The target is an ANTAR domain-containing protein from Intrasporangiaceae.

Target sequence: MATGEESLTETEAFILETLERLDKADTETENLKKALEHSRDIGAAVGVLMAFEKLTQDEAFELLRHASQDQNVKLYALAREVLDTGQLPAPSHGPD

Starting antibody Fv (heavy chain H: and light chain L:, each numbered sequentially; target residues carry no prefix): VH: EVQLLESGGGLVQPGGSLRLSCAASGFDFKPYVMSWVRQAPGKGLEWVSAISPFGALTYYADSVKGRFTISRDNSKNTLYLQMNSLRDEDTAVYYCAKGNYTTLNLIFFDWGQGTLVTVSS VL: DIQMTQSPSSLSASVGDRVTITCQASQDISNYLNWYQQRPGKAPKLLIFEASRLHTGVPSRFSGSGSGTDFTFTISSLQPEDIATYYCQQSSSTPWTFGQGTKLEIK

Backbone model:
């Protein structure tokens, strides 16, 4: 019979390492899902701005990115608001 | 920080032409709606024209449609108003105004000092 | 076109008074209503946008309220530097129209 104490220590180390890998993989999967949702919403908001202001895709993205930086609001949050309201919110601090 | 400097105003006869300029500085010019707003002597404010971010769309008040042309040169950070077939009722101070990001909710955040256009026989 | 009607056309008040100006739109404009101050001989200045949002650097004695067709602009305690003409402007649709203005004077 293998010594129980050494065998349990090696088994405990393996279990802990495996649980850490699973937790890491779960976190990466959730981050990827959020990134995909954000990317889809940003792309849709770009399309809305392209249609309303007759912008190119690059111009609409530049507009959204500029508004995000100017208002200190996450890009996907502004995208969500464009999708919900059909507008970019006006800056709360005014133009810089 | 935001600075808008109008120029090109002056005295002109009815039927004449003028070109107004607005030099912009202190902000990134391209992503903003830009507008001209005028005020006849002793009168209220009247929106005249607007141009969309990056310049694809132009808008005009009915009173100036067909006679005035708004444009922007984004490489020079300059807004223009070409005024043709001028009439006595076009006499006003013309203000350059910086808007927000879209024409769907147009707010005039910053204004220049104005330039006087006088149309007189 | 959306017509904007301000009341009163002019008014006199004393320093420290509460001043109220109203603006009425000819159709529902949600909260797309902005207020500007124009001091004599100066360019207009944005005070309030989207009916109630105070622009950066505007003193807190200025406020706005309302939605739909009826809007109110208030100065809670009038100061000497508040002598100006005040304009409302709708931003709901083109043409972007202004009210006729309210001239405010100190008694």

Nothing here rests on binding measurements; every structure and outcome is a prediction.

## Step 1: H:F27G

H:Phe27, in CDR-H1, had no stable contact with the target. Replacing it with glycine was predicted to impair binding severely, and the variant could not be placed with confidence. The ring may have supported the loop from within.

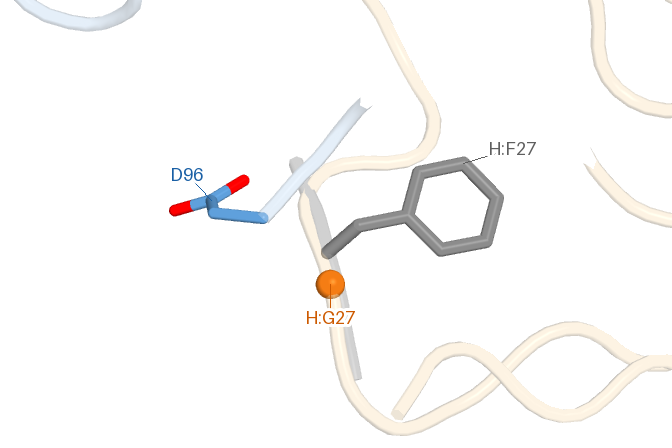
H:F27G overlaid on the template's pose near Asp96, with the old side chain gray, the new orange and target residues blue. In every panel, a dashed line is a polar contact in that particular model; the discussion ignores those that don't recur across predictions.

## Step 2: H:L57F and H:L104N

H:Leu57 in CDR-H2 lay against Glu53 and Lys54, and H:Leu104 in CDR-H3 against Phe52 and Gln87. The double mutant scored far below the template. No reliable pose emerged; either crowding at 57 or lost hydrophobic contact at 104 could have been responsible.

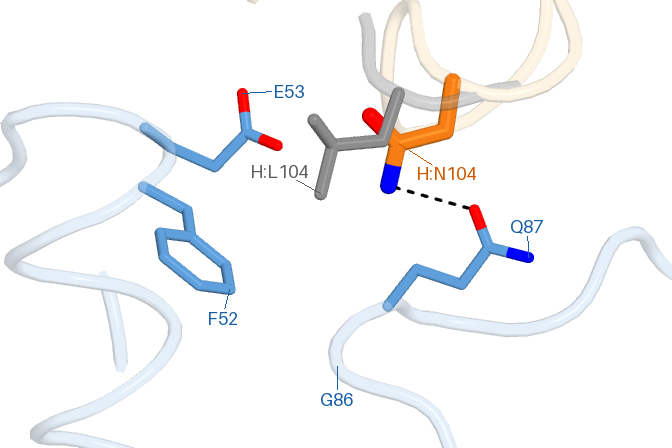
H:L104N with Phe52, Glu53, Gly86 and Gln87.

## Step 3: H:Y101S and H:D110L

In CDR-H3, H:Tyr101 touched Leu63, His66, Ala67, Leu88 and Pro91 and hydrogen-bonded to Asp70, while H:Asp110 made no lasting contact. The modelled interface deteriorated sharply, leaving the pose uncertain. Serine probably could not fill the tyrosine's largely nonpolar site, although H:D110L may also have disturbed the loop's base.

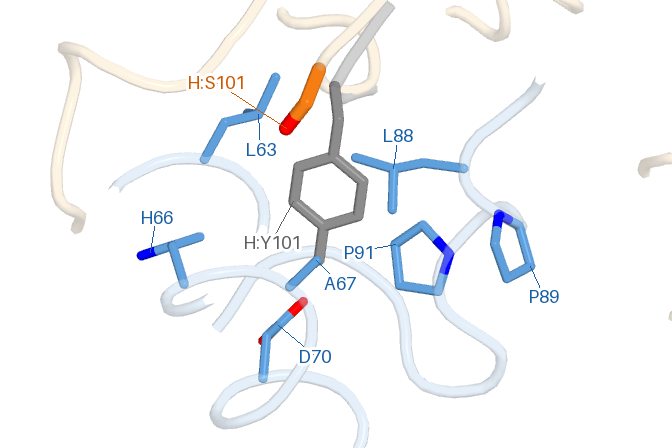
H:Y101S overlaid on the template's pose, with Leu63, His66, Ala67, Asp70, Leu88 and Pro91.

## Step 4: H:G26F and H:F54H

H:Gly26 in CDR-H1 did not engage the target, whereas H:Phe54 in CDR-H2 rested on Leu55, Glu59 and Glu62. Together the mutations were expected to reduce affinity greatly. No dependable complex was obtained. Histidine may have been too polar beside Leu55, or the backbone may have needed glycine at 26.

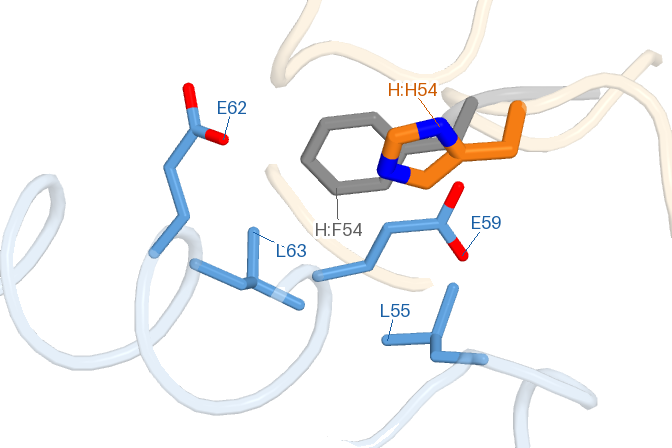
H:F54H overlaid on the template's pose, with Leu55, Glu59, Glu62 and Leu63.

## Step 5: H:K30Y and H:F109Y

H:Lys30 in CDR-H1 had no steady partner, and H:Phe109 in CDR-H3 leaned on Pro91. This pair came out ahead in the prediction and became the template.

H:Tyr30 met Glu62 through packing and a hydrogen bond. H:Tyr109 kept the proline contact, reached His93 and hydrogen-bonded to the Pro91 backbone. Nearby, H:Asp28 lost its like-charge approach to Glu62 and replaced H:Tyr32 in bonding to His66. The new hydroxyls plausibly helped, but their contributions could not be separated.

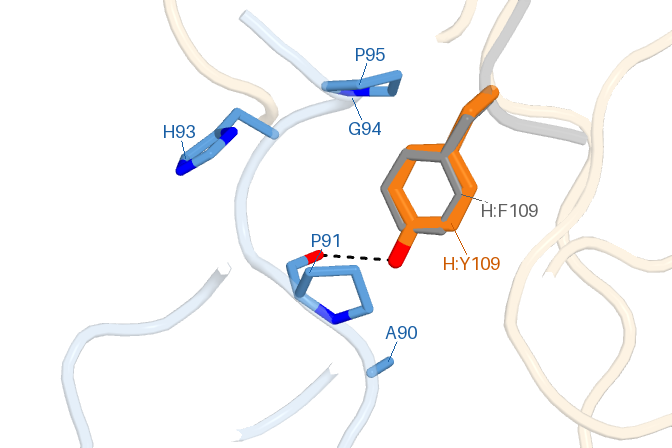
H:F109Y with Ala90, Pro91 and His93.

## Step 6: H:I107T and H:Y109L

H:Ile107 in CDR-H3 only grazed Ala90; H:Tyr109 held Pro91 and His93. Predicted binding was essentially unchanged, and the template stayed.

H:Thr107 made no stable contact, and H:Leu109 retained only the Pro91 packing. H:Tyr32 also reached Pro91, while H:Tyr101 switched its hydrogen bond from Asp70 to His66. Covering the proline may have mattered more than bonding to its backbone.

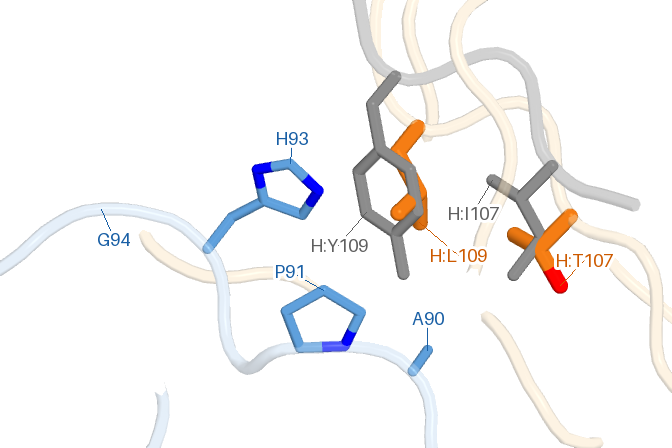
H:Y109L and H:I107T with Ala90, Pro91 and His93.

## Step 7: H:F27Q and H:T102F

H:Phe27 still made no steady contact, and H:Thr102 in CDR-H3 sat against Glu53 and Leu88. The variant scored below the template.

H:Gln27 found no partner, while H:Phe102 added contacts with Leu49, Leu55 and Leu63. H:Asp28 lost its hold on His66. As in step 1, removing the ring at 27 may have unsettled CDR-H1, outweighing any benefit at 102; alternatively, the new phenylalanine fitted with strain.

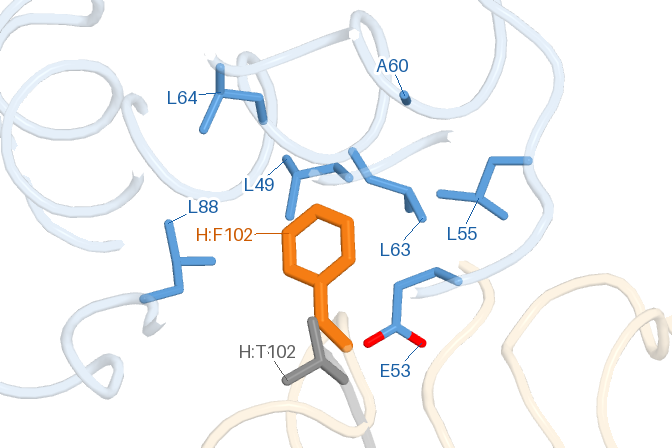
H:T102F with Leu49, Glu53, Leu55, Leu63 and Leu88.

## Step 8: H:A56Y and H:L104R

H:Ala56 in CDR-H2 touched Lys54, and H:Leu104 touched Phe52. These mutations fell far behind in the prediction, with no trustworthy pose. Tyrosine may have been too large at 56, or charged arginine a poor substitute for leucine against Phe52.

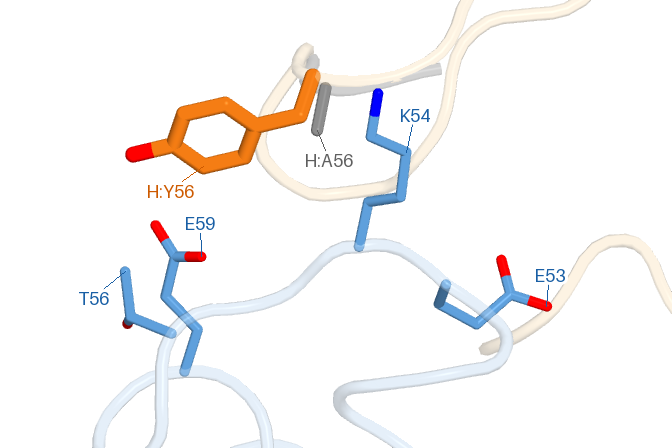
H:A56Y overlaid on the template's pose, with Glu53, Lys54, Thr56 and Glu59.

## Step 9: H:T103I and L:T56I

H:Thr103 in CDR-H3 hydrogen-bonded to Glu53 through both backbone and side chain. L:Thr56 in CDR-L2 bonded similarly to the Ser92 backbone and touched His93. The double substitution was predicted to impair binding.

H:Ile103 merely brushed Glu53, and L:Ile56 kept only the His93 contact. Isoleucine is β-branched like threonine but lacks its hydroxyl, so the lost hydrogen bonds at either or both sites were the likely cost.

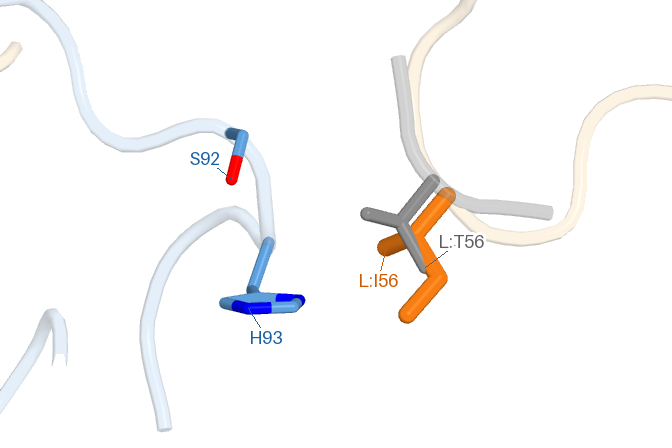
L:T56I with Ser92 and His93.

## Step 10: H:P31F

H:Pro31 in CDR-H1 touched only His66. With phenylalanine there, the modelled interface improved, and the mutation was carried forward.

The ring spanned Glu62, Leu63 and His66, probably gaining by covering more of the helix face. H:Tyr32 regained its hydrogen bond to His66, while H:Asp28 lost its own and H:Tyr30 let go of Glu62.

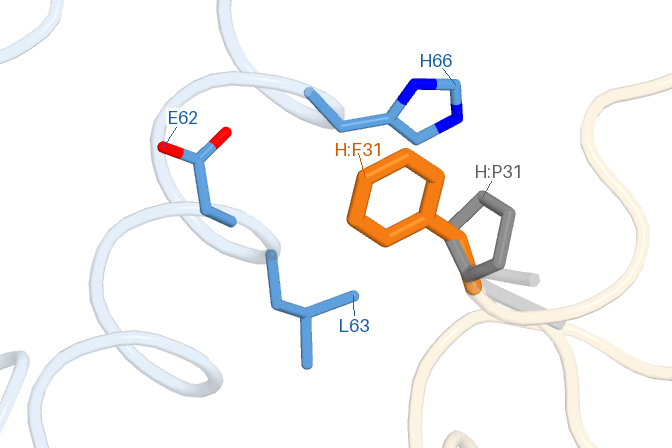
H:P31F with Glu62, Leu63 and His66.

## Step 11: H:L104I and H:Y109D

H:Leu104 rested on Phe52, and H:Tyr109 on Pro91, whose backbone it also bonded. A large drop in affinity was expected for this pair, and its pose was unresolved. Since leucine had been tolerated at 109, a carboxylate against the proline was a plausible cause. Isoleucine's different branching at 104 may also have contributed.

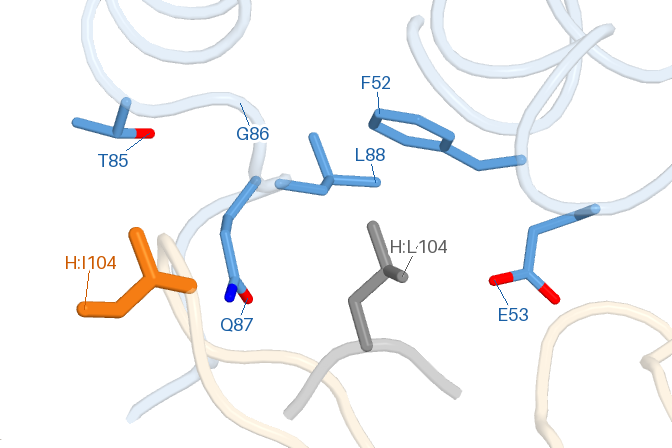
H:L104I overlaid on the template's pose, with Phe52, Glu53, Gln87 and Leu88.

## Step 12: H:D28S

H:Asp28 in CDR-H1 lay against His66. The serine variant scored about level with the template and was not adopted.

H:Ser28 scarcely reached His66, while L:Phe49 gained contact with Pro91 and L:Arg53 bonded to the Ala90 backbone. The aspartate's charge appeared dispensable.

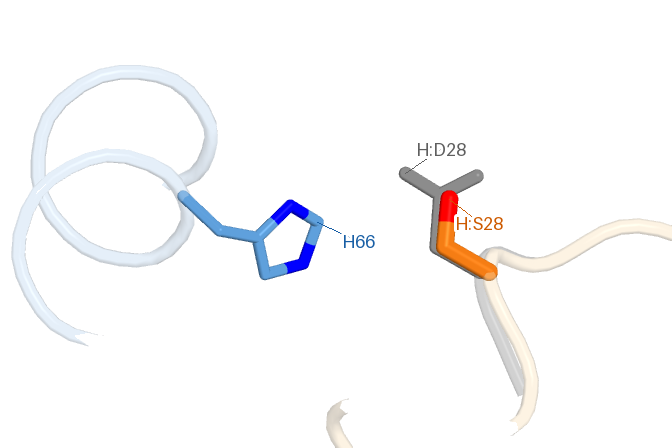
H:D28S with His66.

## Step 13: H:Y101Q and H:N105Q

H:Tyr101 bridged the helix around His66 and the loop bearing Leu88 and Pro91; its CDR-H3 neighbour H:Asn105 skimmed Gln87 and Ala90. The modelled interface deteriorated with the two glutamines.

H:Gln101 retained only Leu63 and Ala67, losing the Asp70 hydrogen bond, while H:Gln105 remained as marginal as its predecessor. Together with step 3, this suggested that the site needed a large aromatic side chain.

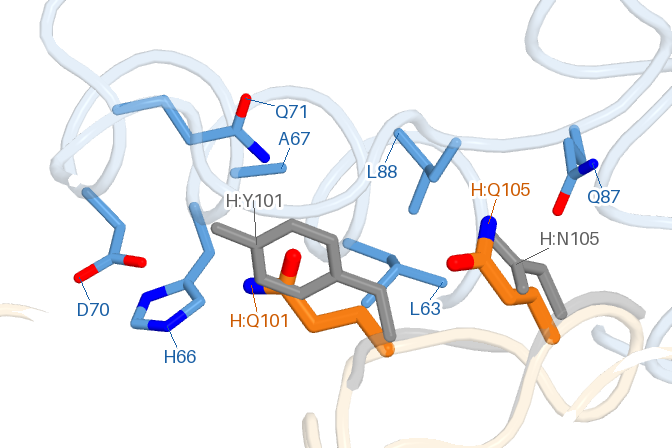
H:Y101Q and H:N105Q with Leu63, His66, Ala67, Asp70, Gln87 and Leu88.

## Step 14: H:D28G and H:F31L

H:Asp28 touched His66, and H:Phe31 covered Glu62, Leu63 and His66. The variant came out far behind in the prediction.

H:Gly28 only grazed Asp96, and H:Thr102 lost Leu88, yet H:Leu31 reached the same residues as phenylalanine. These contacts did not explain so large a loss. Glycine may have loosened the loop, or leucine may have fitted less closely than a flat ring.

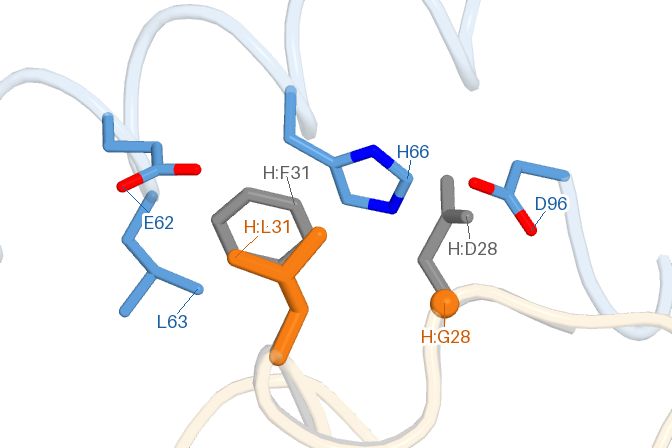
H:F31L and H:D28G with Glu62, Leu63, His66 and Asp96.

## Step 15: H:Y30K and H:P53A

H:Tyr30 no longer had a steady contact, and H:Pro53 in CDR-H2 lightly touched Glu53 and Leu55. The pair was expected to enhance affinity and became the template.

The restored H:Lys30 formed a salt bridge with Glu62, which it had not done in the starting design. H:Ala53 just reached Leu55, and H:Asp28 left His66. Charge pairing was a likely benefit, though removing the proline may also have let the loops settle differently.

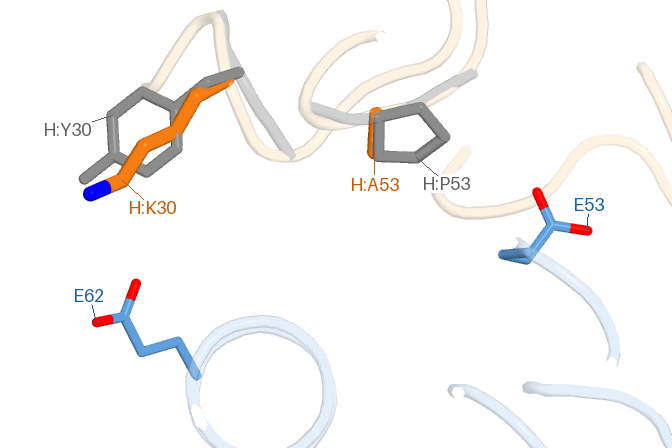
H:P53A and H:Y30K with Glu53 and Glu62.

## What the target favored

The best design carried H:P31F, H:P53A and H:F109Y, had a confidently modelled interface and scored far above the starting antibody.

Final sequence: VH: EVQLLESGGGLVQPGGSLRLSCAASGFDFKFYVMSWVRQAPGKGLEWVSAISAFGALTYYADSVKGRFTISRDNSKNTLYLQMNSLRDEDTAVYYCAKGNYTTLNLIFYDWGQGTLVTVSS VL: DIQMTQSPSSLSASVGDRVTITCQASQDISNYLNWYQQRPGKAPKLLIFEASRLHTGVPSRFSGSGSGTDFTFTISSLQPEDIATYYCQQSSSTPWTFGQGTKLEIK

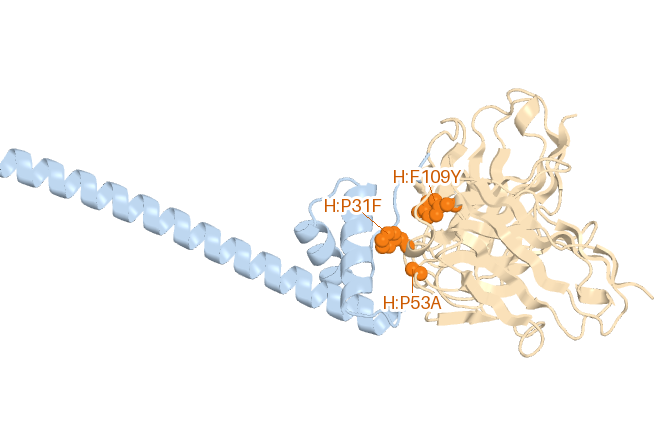
The final complex, with the target pale blue, the binder pale orange and side chains that differ from the start as orange spheres.

The predictions favored aromatic cover of the helix carrying Glu62, Leu63 and His66. Phenylalanine at H:31 was the only gain traced to a single mutation, and tyrosines at H:32 and H:101 added hydrogen bonds, both reaching Asp70. Pro91 suited a nonpolar surface at H:109, whether tyrosine or leucine. The preferred polar partners were lysine at H:30 for Glu62 and threonines at H:103 and L:56 for Glu53 and the Ser92 backbone. H:Phe54 against Leu55 and H:Leu104 against Phe52 appeared worth keeping, although they were only changed alongside other residues.

The predictions argued against removing H:Phe27, despite its lack of target contacts. Less firmly, because the mutations came in pairs, they disfavored smaller polar residues at H:101, negative charge at H:109, glycine at H:28 and extra bulk at H:56, H:57 or H:102.